# Mutations at the interface of a nanobody with a ChrR-like cupin

## The starting interface

The starting design was a 118-residue nanobody (VHH) modelled against a ChrR-like cupin domain-containing protein from Tremellales.

Target: MPKPELEFKHLTDFAWDRKEGFAQQILAYDEETGDTTKVVSRDPGHEQHGPPQVHTDFWEEVYILSGSIYDKGLKQWFRAGSYCCRPPGMIHGPYISCPNEGVKMFVNVRYVRKSDAPDNS

Starting design: QVQLQESGGGLVQAGGSLRLSCAASGYIFSRNQMGWYRQAPGKEREFVAAIGRSGTTYYADSVKGRFTISRDNAKNTVYLQMNSLKPEDTAVYYCAAQDPLDNYYEYWGQGTQVTVSS

Predicted starting complex, target first:
Amino acid sequence: MPKPELEFKHLTDFAWDRKEGFAQQILAYDEETGDTTKVVSRDPGHEQHGPPQVHTDFWEEVYILSGSIYDKGLKQWFRAGSYCCRPPGMIHGPYISCPNEGVKMFVNVRYVRKSDAPDNS
Amino acid sequence: QVQLQESGGGLVQAGGSLRLSCAASGYIFSRNQMGWYRQAPGKEREFVAAIGRSGTTYYADSVKGRFTISRDNAKNTVYLQMNSLKPEDTAVYYCAAQDPLDNYYEYWGQGTQVTVSS
């Protein structure tokens, strides 16, 4: 099923999928491709302790709606209004969320089509 | 719940080869990105290799050309073929799984020790 038709709906009316220190609200989801539009929220002061992440199968675009994050790999804070585009294979993070506000991000995930998959062997 | 179990580690002389295996249990394996990470004593855990659900692979620069990641979805297993091993490859190697719907790197194996003697 492709992403469904949807009129304007306030973010507070979307269901939460909450984990420890991290939550997401899926705004639109394509069941066949996995393409996802979502808002991701990380609690104030939440720290990722694992190694940097990599995504092999999708492009990820992130726009910071509120708060800020510290990128431990880049050793730099990024505040609301910041944008990034992560092609498949980009190593990034890990992150610390702003101790006072956390961070809220608009995230778009687009899966690479098999004919378009990058060759990085 | 996903469980990951590594095997195939051991002691090998420099220039040698090892093949690591990671058996996964849980029925979302074919949708998960799989990867290998390693941690040497006193160092942070670092990325080694990843393989996507479609078979696309990525490698850390330090292992590119020497290591090959592969997966067998019928056996729920991911492999790391390690050739031309060097003493700096000595580490505990961890298998990892990432659920793309969760966008969070959650599932780790217990690790298998690889020791490369000079």
């Amino acid at each position: 099923m492709p992403k469904p038709e949807l009129e304007f709906k306030h973010l507070t009316d979307f269901a939460w999928d909450r984990k420890e220190g991290f939550a997401q609200q899926i705004l639109a989801y394509d069941e066949e491709t996995g393409d996802t539009t979502k808002v991701v929220s990380r609690d104030p002061g939440h720290e990722q302790h694992g190694p940097p992440q990599v995504h092999t199968d999708f492009w990820e675009e992130v726009y910071i709606l509120s708060g800020s994050i510290y990128d431990k790999g880049l050793k730099q804070w990024f505040r609301a209004g910041s944008y990034c585009c992560r092609p498949p294979g980009m190593i990034h993070g890990p992150y610390i969320s702003c101790p006072n506000e956390g961070v809220k991000m608009f995230v778009n995930v687009r899966y690479v089509r098999k004919s378009d998959a990058p060759d990085n062997s | 719940q996903v469980q990951l179990q590594e095997s195939g580690g051991g002691l090998v002389q420099a220039g040698g080869s090892l093949r690591l295996s990671c058996a996964a249990s849980g029925y979302i394996f074919s949708r998960n990105q799989m990867g290998w990470y390693r941690q040497a004593p006193g160092k942070e855990r670092e990325f080694v290799a990843a393989i996507g659900r479609s078979g696309t692979t990525y490698y850390a620069d330090s292992v590119k050309g020497r290591f090959t990641i592969s997966r067998d979805n019928a056996k729920n297993t991911v492999y790391l073929q390690m050739n031309s091993l060097k003493p700096e490859d000595t580490a505990v190697y961890y298998c990892a799984a990432q659920d793309p719907l969760d966008n969070y790197y959650e599932y780790w194996g217990q690790g298998t020790q690889v020791t490369v003697s000079s």

Numbering is sequential along each chain, not by antibody convention. The binder sat across the target loop running from Pro51 to Asp57. Its framework residues Tyr37, Arg45 and Trp108 gathered around target Pro51, while Gln33 in CDR1 and the backbone of Gly52 and Arg53 in CDR2 made hydrogen bonds further along that loop. All structures and outcomes here are computed predictions, and real binding may differ.

## CDR1, CDR2 and the target's Thr56 loop

The first step introduced Q33E+Y104I. Binder Gln33 had rested against target His55 and Thr56, hydrogen-bonding to Val54 and Thr56, while Tyr104 in CDR3 grazed target Gln48 and Gln53. For this pair, predicted binding was higher, and both mutations were carried forward. Glu33 kept the contacts with target His55 and Thr56, Ile104 settled against target Gln53, and new polar contacts appeared in CDR2 and CDR3. The loops may have seated better, but neither mutation could be credited alone.

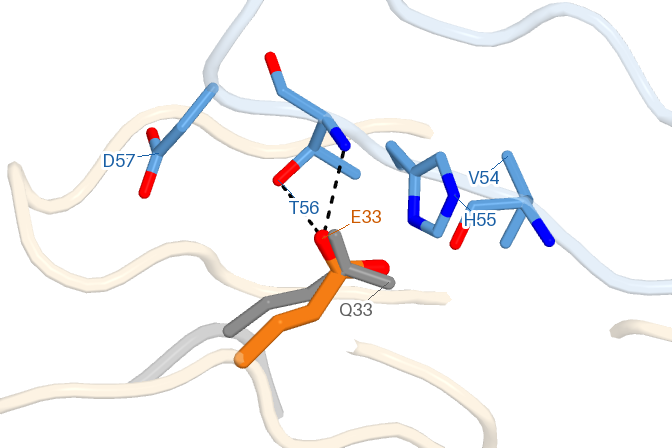
Q33E with target Val54 to Asp57, showing the old side chain in gray, the new in orange and target residues in blue. These views use one predicted model apiece and draw its polar contacts as dashes; the description keeps to bonds found in a majority of the models.

E33M+Y58G replaced that glutamate and a CDR2 tyrosine lying against target Thr56, Pro88, Gly89 and Asn120. The complex was predicted to form far less readily. Met33 touched the target loop without hydrogen bonds, Gly58 scarcely reached it, and the binder shifted. Removing polar anchoring and a broad ring together probably left it poorly supported.

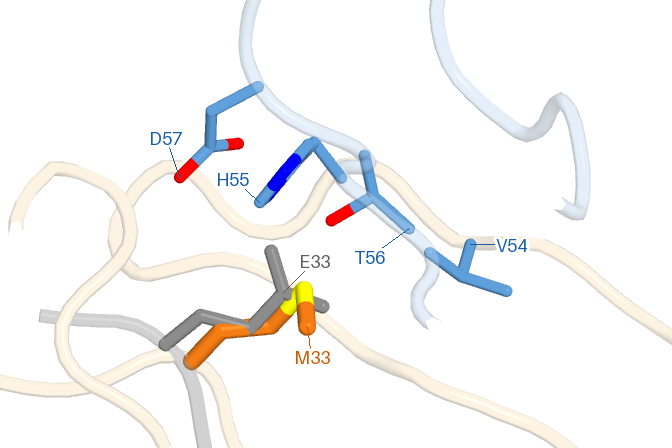
E33M with target Val54, His55, Thr56 and Asp57.

Y58R+L101N changed the same tyrosine and a CDR3 leucine touching target Arg18, Lys19, Phe22 and Gln24. Modelled binding deteriorated. Arg58 retained only target Gly89, and Asn101 offered just a backbone hydrogen bond to target Gln24. Lost packing at either site could account for the decline.

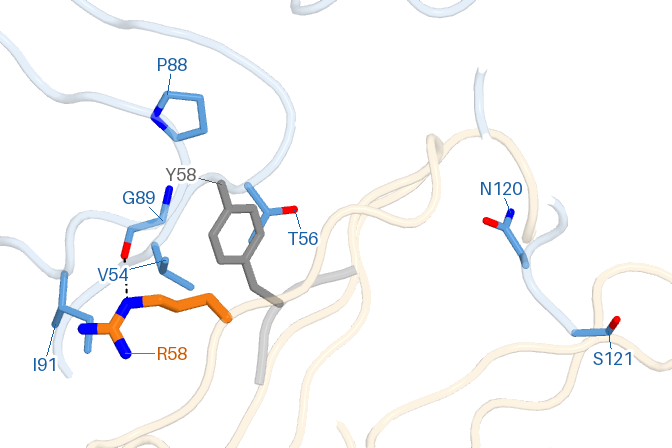
Y58R with target residues including Thr56, Pro88, Gly89 and Asn120.

## CDR3 and the target strands

S54Y+D102W+N103H altered three polar residues. Binder Ser54 had hydrogen-bonded to target Asp57; Asp102 had touched target Phe22 and formed salt bridges with Lys19 and Arg42; and Asn103 had contacted target His55 and Phe58. The variant outperformed the running best in predicted binding and replaced it.

Tyr54 now lay against target Val112, Arg113, Lys114 and Ala117. Trp102 spread over target Asp17 to Lys19 and Phe22 to Gln24, and its backbone bonded to target Lys38. His103 also hydrogen-bonded to that lysine, nestling among target Thr36, Phe58, Val109 and Tyr111. Broader packing by the rings apparently outweighed the lost salt bridges, which often contribute little when exposed to water.

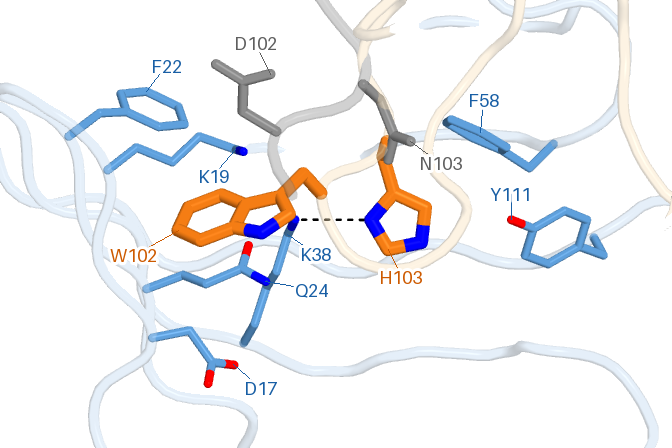
D102W+N103H with target Asp17, Lys19, Phe22, Gln24, Lys38, Phe58 and Tyr111.

I104V shortened a side chain that by then only brushed target Gln53. The variant was expected to bind about as tightly as the running best and was not adopted. Valine made the same marginal contact, suggesting that the extra carbon did little.

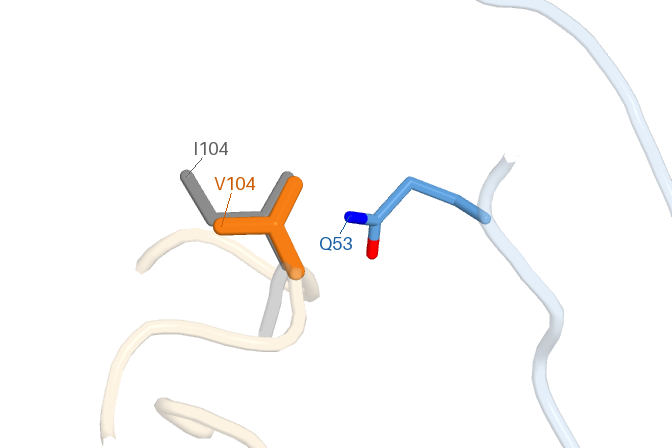
I104V with target Gln53.

H103Y enlarged the ring held among target Thr36, Lys38, Phe58, Val109 and Tyr111. Computed binding strength was lower than for the running best. Tyrosine touched target Phe58 and hydrogen-bonded to Tyr111 but lost the other three partners. This isolated mutation suggested that the site suited a compact ring with a nitrogen placed to bond to the lysine.

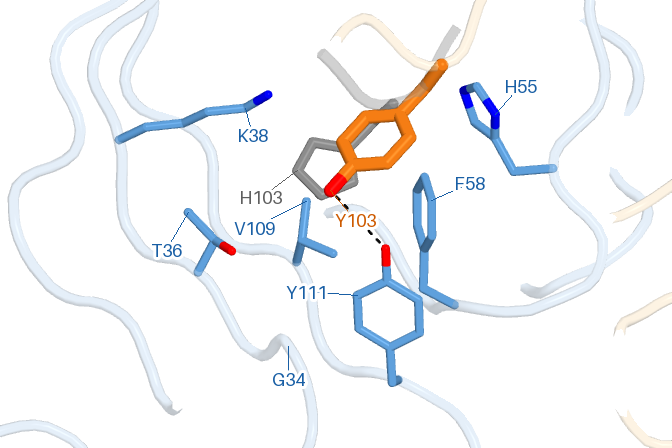
H103Y with target residues including Thr36, Lys38, Phe58, Val109 and Tyr111.

Y54E+W102E put glutamates in place of the rings covering the target patches around Arg113 and Phe22. For this pair, predicted binding was lower. Glu54 hardly engaged the target, whereas Glu102 formed salt bridges with target Lys19 and Arg42, as the earlier aspartate had. Charge pairing again seemed a poor substitute for the broad face of tryptophan, although either mutation could have contributed.

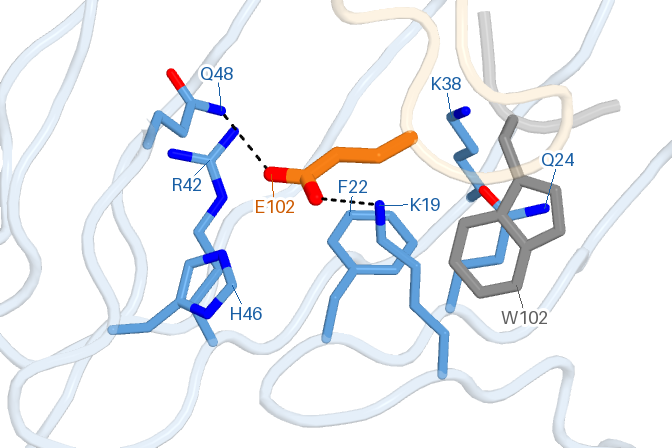
W102E with target residues including Lys19, Phe22, Arg42 and Gln48.

N32Y+H103L changed a CDR1 asparagine that skimmed target Asp57 and the histidine bonded to target Lys38. The modelled complex formed less readily. Tyr32 found no consistent partner. Leu103 packed against target Phe58 and Val109 and made a backbone bond to His55, but its nonpolar side chain could not bond to the lysine, a plausible source of the loss.

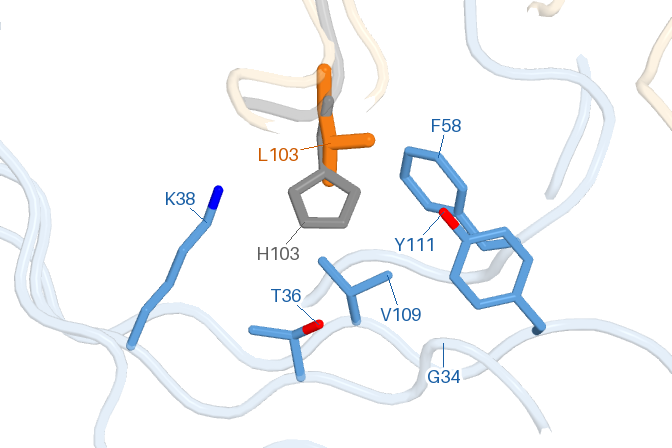
H103L with target residues including Thr36, Lys38, Phe58 and Val109.

Q98M replaced a CDR3 glutamine that hydrogen-bonded to target His55 and touched Phe58. Predicted binding improved, and Met98 joined the running best. Methionine lay against both target rings. Its flexible, nonpolar chain probably suited them better than an amide, which is costly to remove from water.

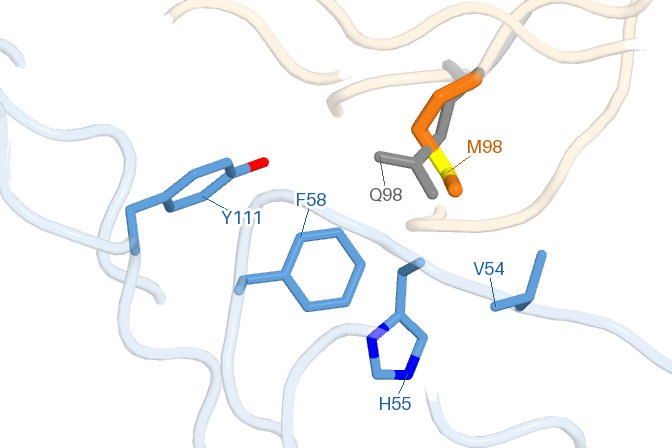
Q98M with target Val54, His55, Phe58 and Tyr111.

## The target's Pro51 to Asp57 loop and its flanks

The next step was E33Q+G52R. Binder Glu33 had hydrogen-bonded to target Thr56 and the Asp57 backbone, despite the nearby like charge, and the Gly52 backbone had bonded to target Thr56. In predicted binding, the variant fell far below the running best. Gln33 remained well bonded, while Arg52 pressed against target Thr56, Asp57 and Val112 without the backbone bond. Binder Arg53 and Tyr54 also lost packing, suggesting that bulk at position 52 displaced CDR2.

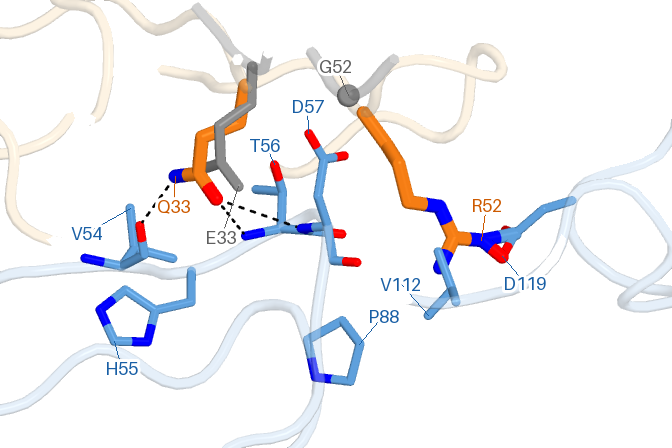
E33Q+G52R with target residues including Val54 to Asp57 and Val112.

N32Y+E33F+E106L changed the asparagine near target Asp57, the glutamate bonded to target Thr56, and a CDR3 glutamate paired with target Lys19. The variant was expected to bind more weakly than the running best. Tyr32 again had no stable partner, Phe33 touched target His55 to Phe58 and Tyr111 without hydrogen bonds, and Leu106 scarcely reached the lysine. The added packing may not have repaid the combined loss of polar contacts.

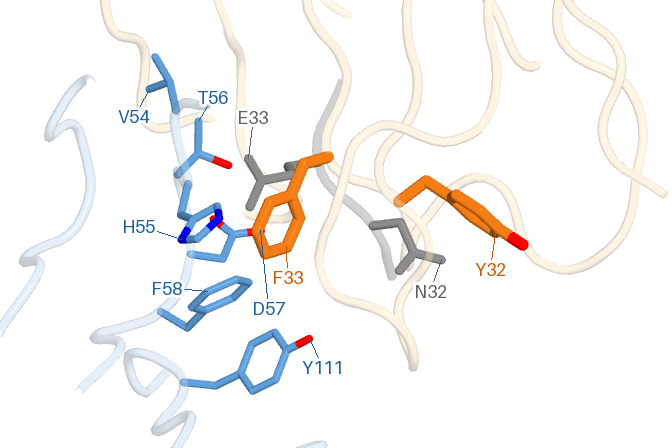
N32Y+E33F with target Val54 to Phe58 and Tyr111.

H103V+Y105T shrank two CDR3 residues. His103 had engaged target Thr36, Lys38, Phe58 and Val109, while Tyr105 had covered target Gln53 and Val54, with a backbone bond to the former. Computed binding strength was far lower than for the running best. Val103 kept only target Phe58, and Thr105 just grazed target Gln53. These short, branched side chains probably could not span the space the rings had filled.

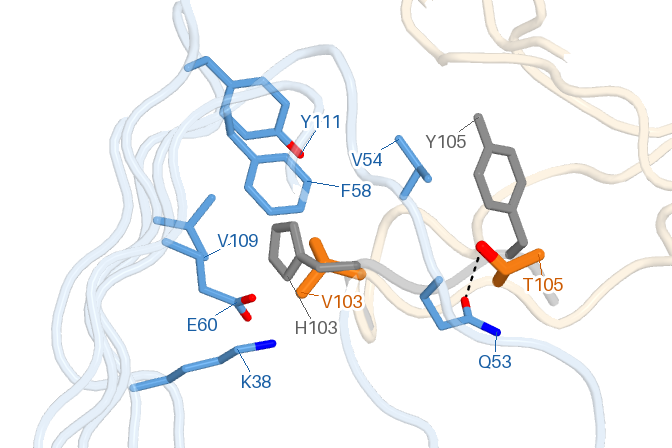
H103V+Y105T with target residues including Lys38, Gln53, Val54, Phe58 and Val109.

A50S+G52H+E106Q altered an alanine in faint contact with target Thr56, the glycine bonded to that threonine, and the glutamate paired with target Lys19. For this set, predicted binding was much lower. Ser50 and Gln106 hydrogen-bonded to those respective partners, but His52, like arginine before it, traded the backbone bond for contact with target Thr56, Asp57 and Val112. Framework contacts with target Pro52 and Ile91 disappeared. Crowding at binder position 52 was again a likely cause, though never tested alone.

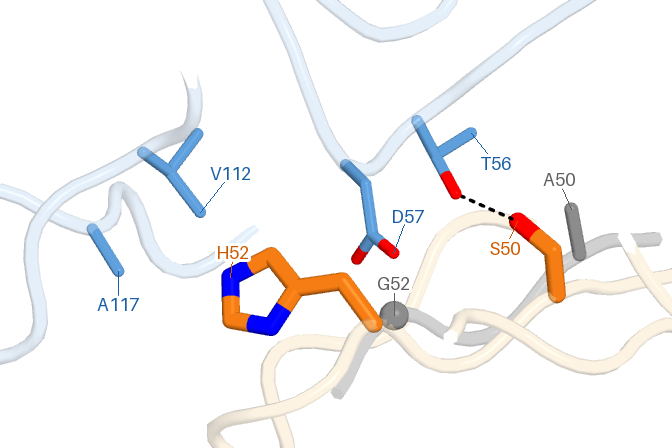
A50S+G52H with target Thr56, Asp57, Val112 and Ala117.

E33Y+I104M replaced the glutamate bonded to target Thr56 and Asp57 and an isoleucine that skimmed target Phe22 and Gln53. The complex was predicted to form about as readily, leaving the running best unchanged. Tyr33 lay along target His55 to Phe58, hydrogen-bonding to His55 and, through its backbone, to Asp57, while Met104 met target Gln53. These gains may have offset the losses, which included the binder's Gly52 backbone bond.

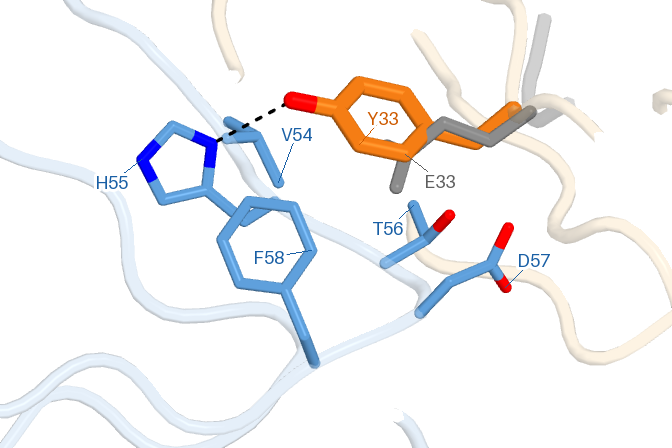
E33Y with target Val54 to Phe58.

E33K+Y105R put positive charges in place of the same glutamate and the tyrosine covering target Gln53 and Val54. Modelled binding deteriorated sharply. Lys33 hydrogen-bonded to target Val54 and Asp57 but no longer to Thr56, and Arg105 reached the backbone of target Pro51 and Pro52. The new contacts did not explain so large a decline, although the framework again lost its hold on target Pro52 and Ile91.

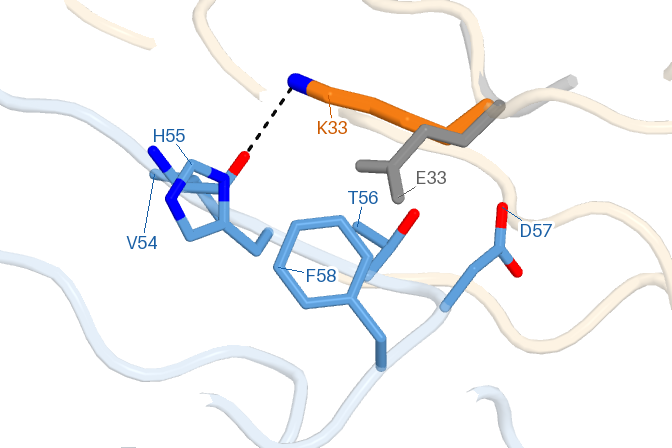
E33K with target Val54 to Phe58.

Y54G+E106S removed the ring lying on target Val112 to Lys114 and Ala117, along with the charge paired with target Lys19. The variant roughly matched the running best in predicted binding and was not kept. Gly54 made almost no contact, Ser106 hydrogen-bonded to the lysine, and Ile104 packed against target Gln53. Both original side chains appeared dispensable in this combination, despite their visible contacts.

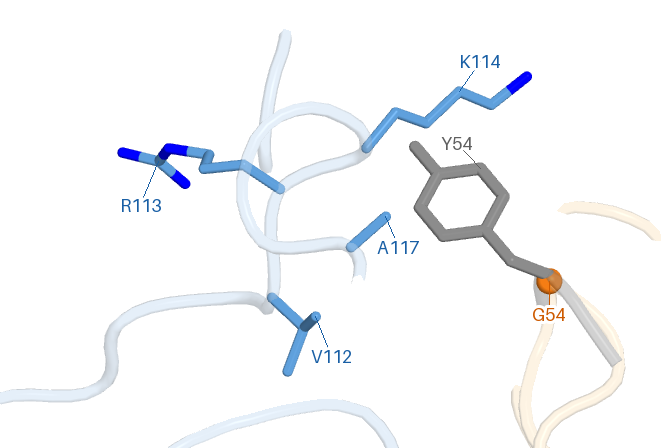
Y54G with target Val112, Arg113, Lys114 and Ala117.

## The whole interface

The best design overall carried Q33E+S54Y+Q98M+D102W+N103H+Y104I and was predicted to bind far better than the start.

Final design: QVQLQESGGGLVQAGGSLRLSCAASGYIFSRNEMGWYRQAPGKEREFVAAIGRYGTTYYADSVKGRFTISRDNAKNTVYLQMNSLKPEDTAVYYCAAMDPLWHIYEYWGQGTQVTVSS

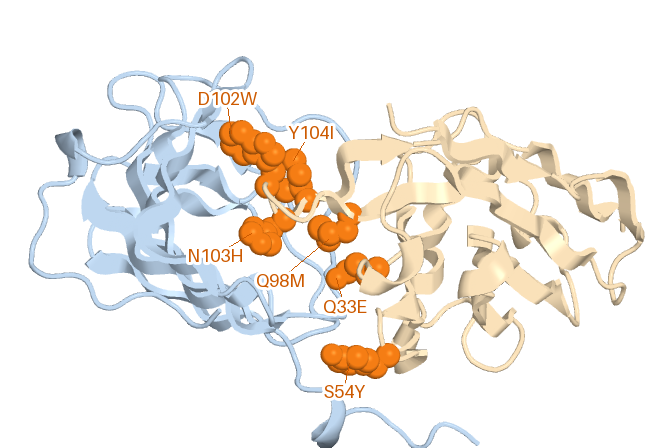
The final complex, with the target pale blue, the binder pale orange and side chains that differ from the start as orange spheres.

The predictions favored a CDR3 that packed broadly against the target strands. The clearest evidence, from single mutations, supported nonpolar Met98 against target His55 and Phe58, and compact, polar His103 beside target Lys38. Combined mutations also supported aromatic side chains at binder positions 102, 105 and 58, facing target Phe22, Val54 and Pro88, respectively.

Along the target's Thr56 loop, the predictions favored glycine at binder position 52 and a residue at 33 that both packed and hydrogen-bonded, such as glutamate or, alongside Met104, tyrosine. The unmutated framework held the Pro51 end of that loop, while binder positions 54, 104 and 106 appeared more permissive. The predictions argued against bulk at binder position 52, replacing His103, stripping the rings from 58, 102 or 105, and adding positive charges at 33 and 105 together.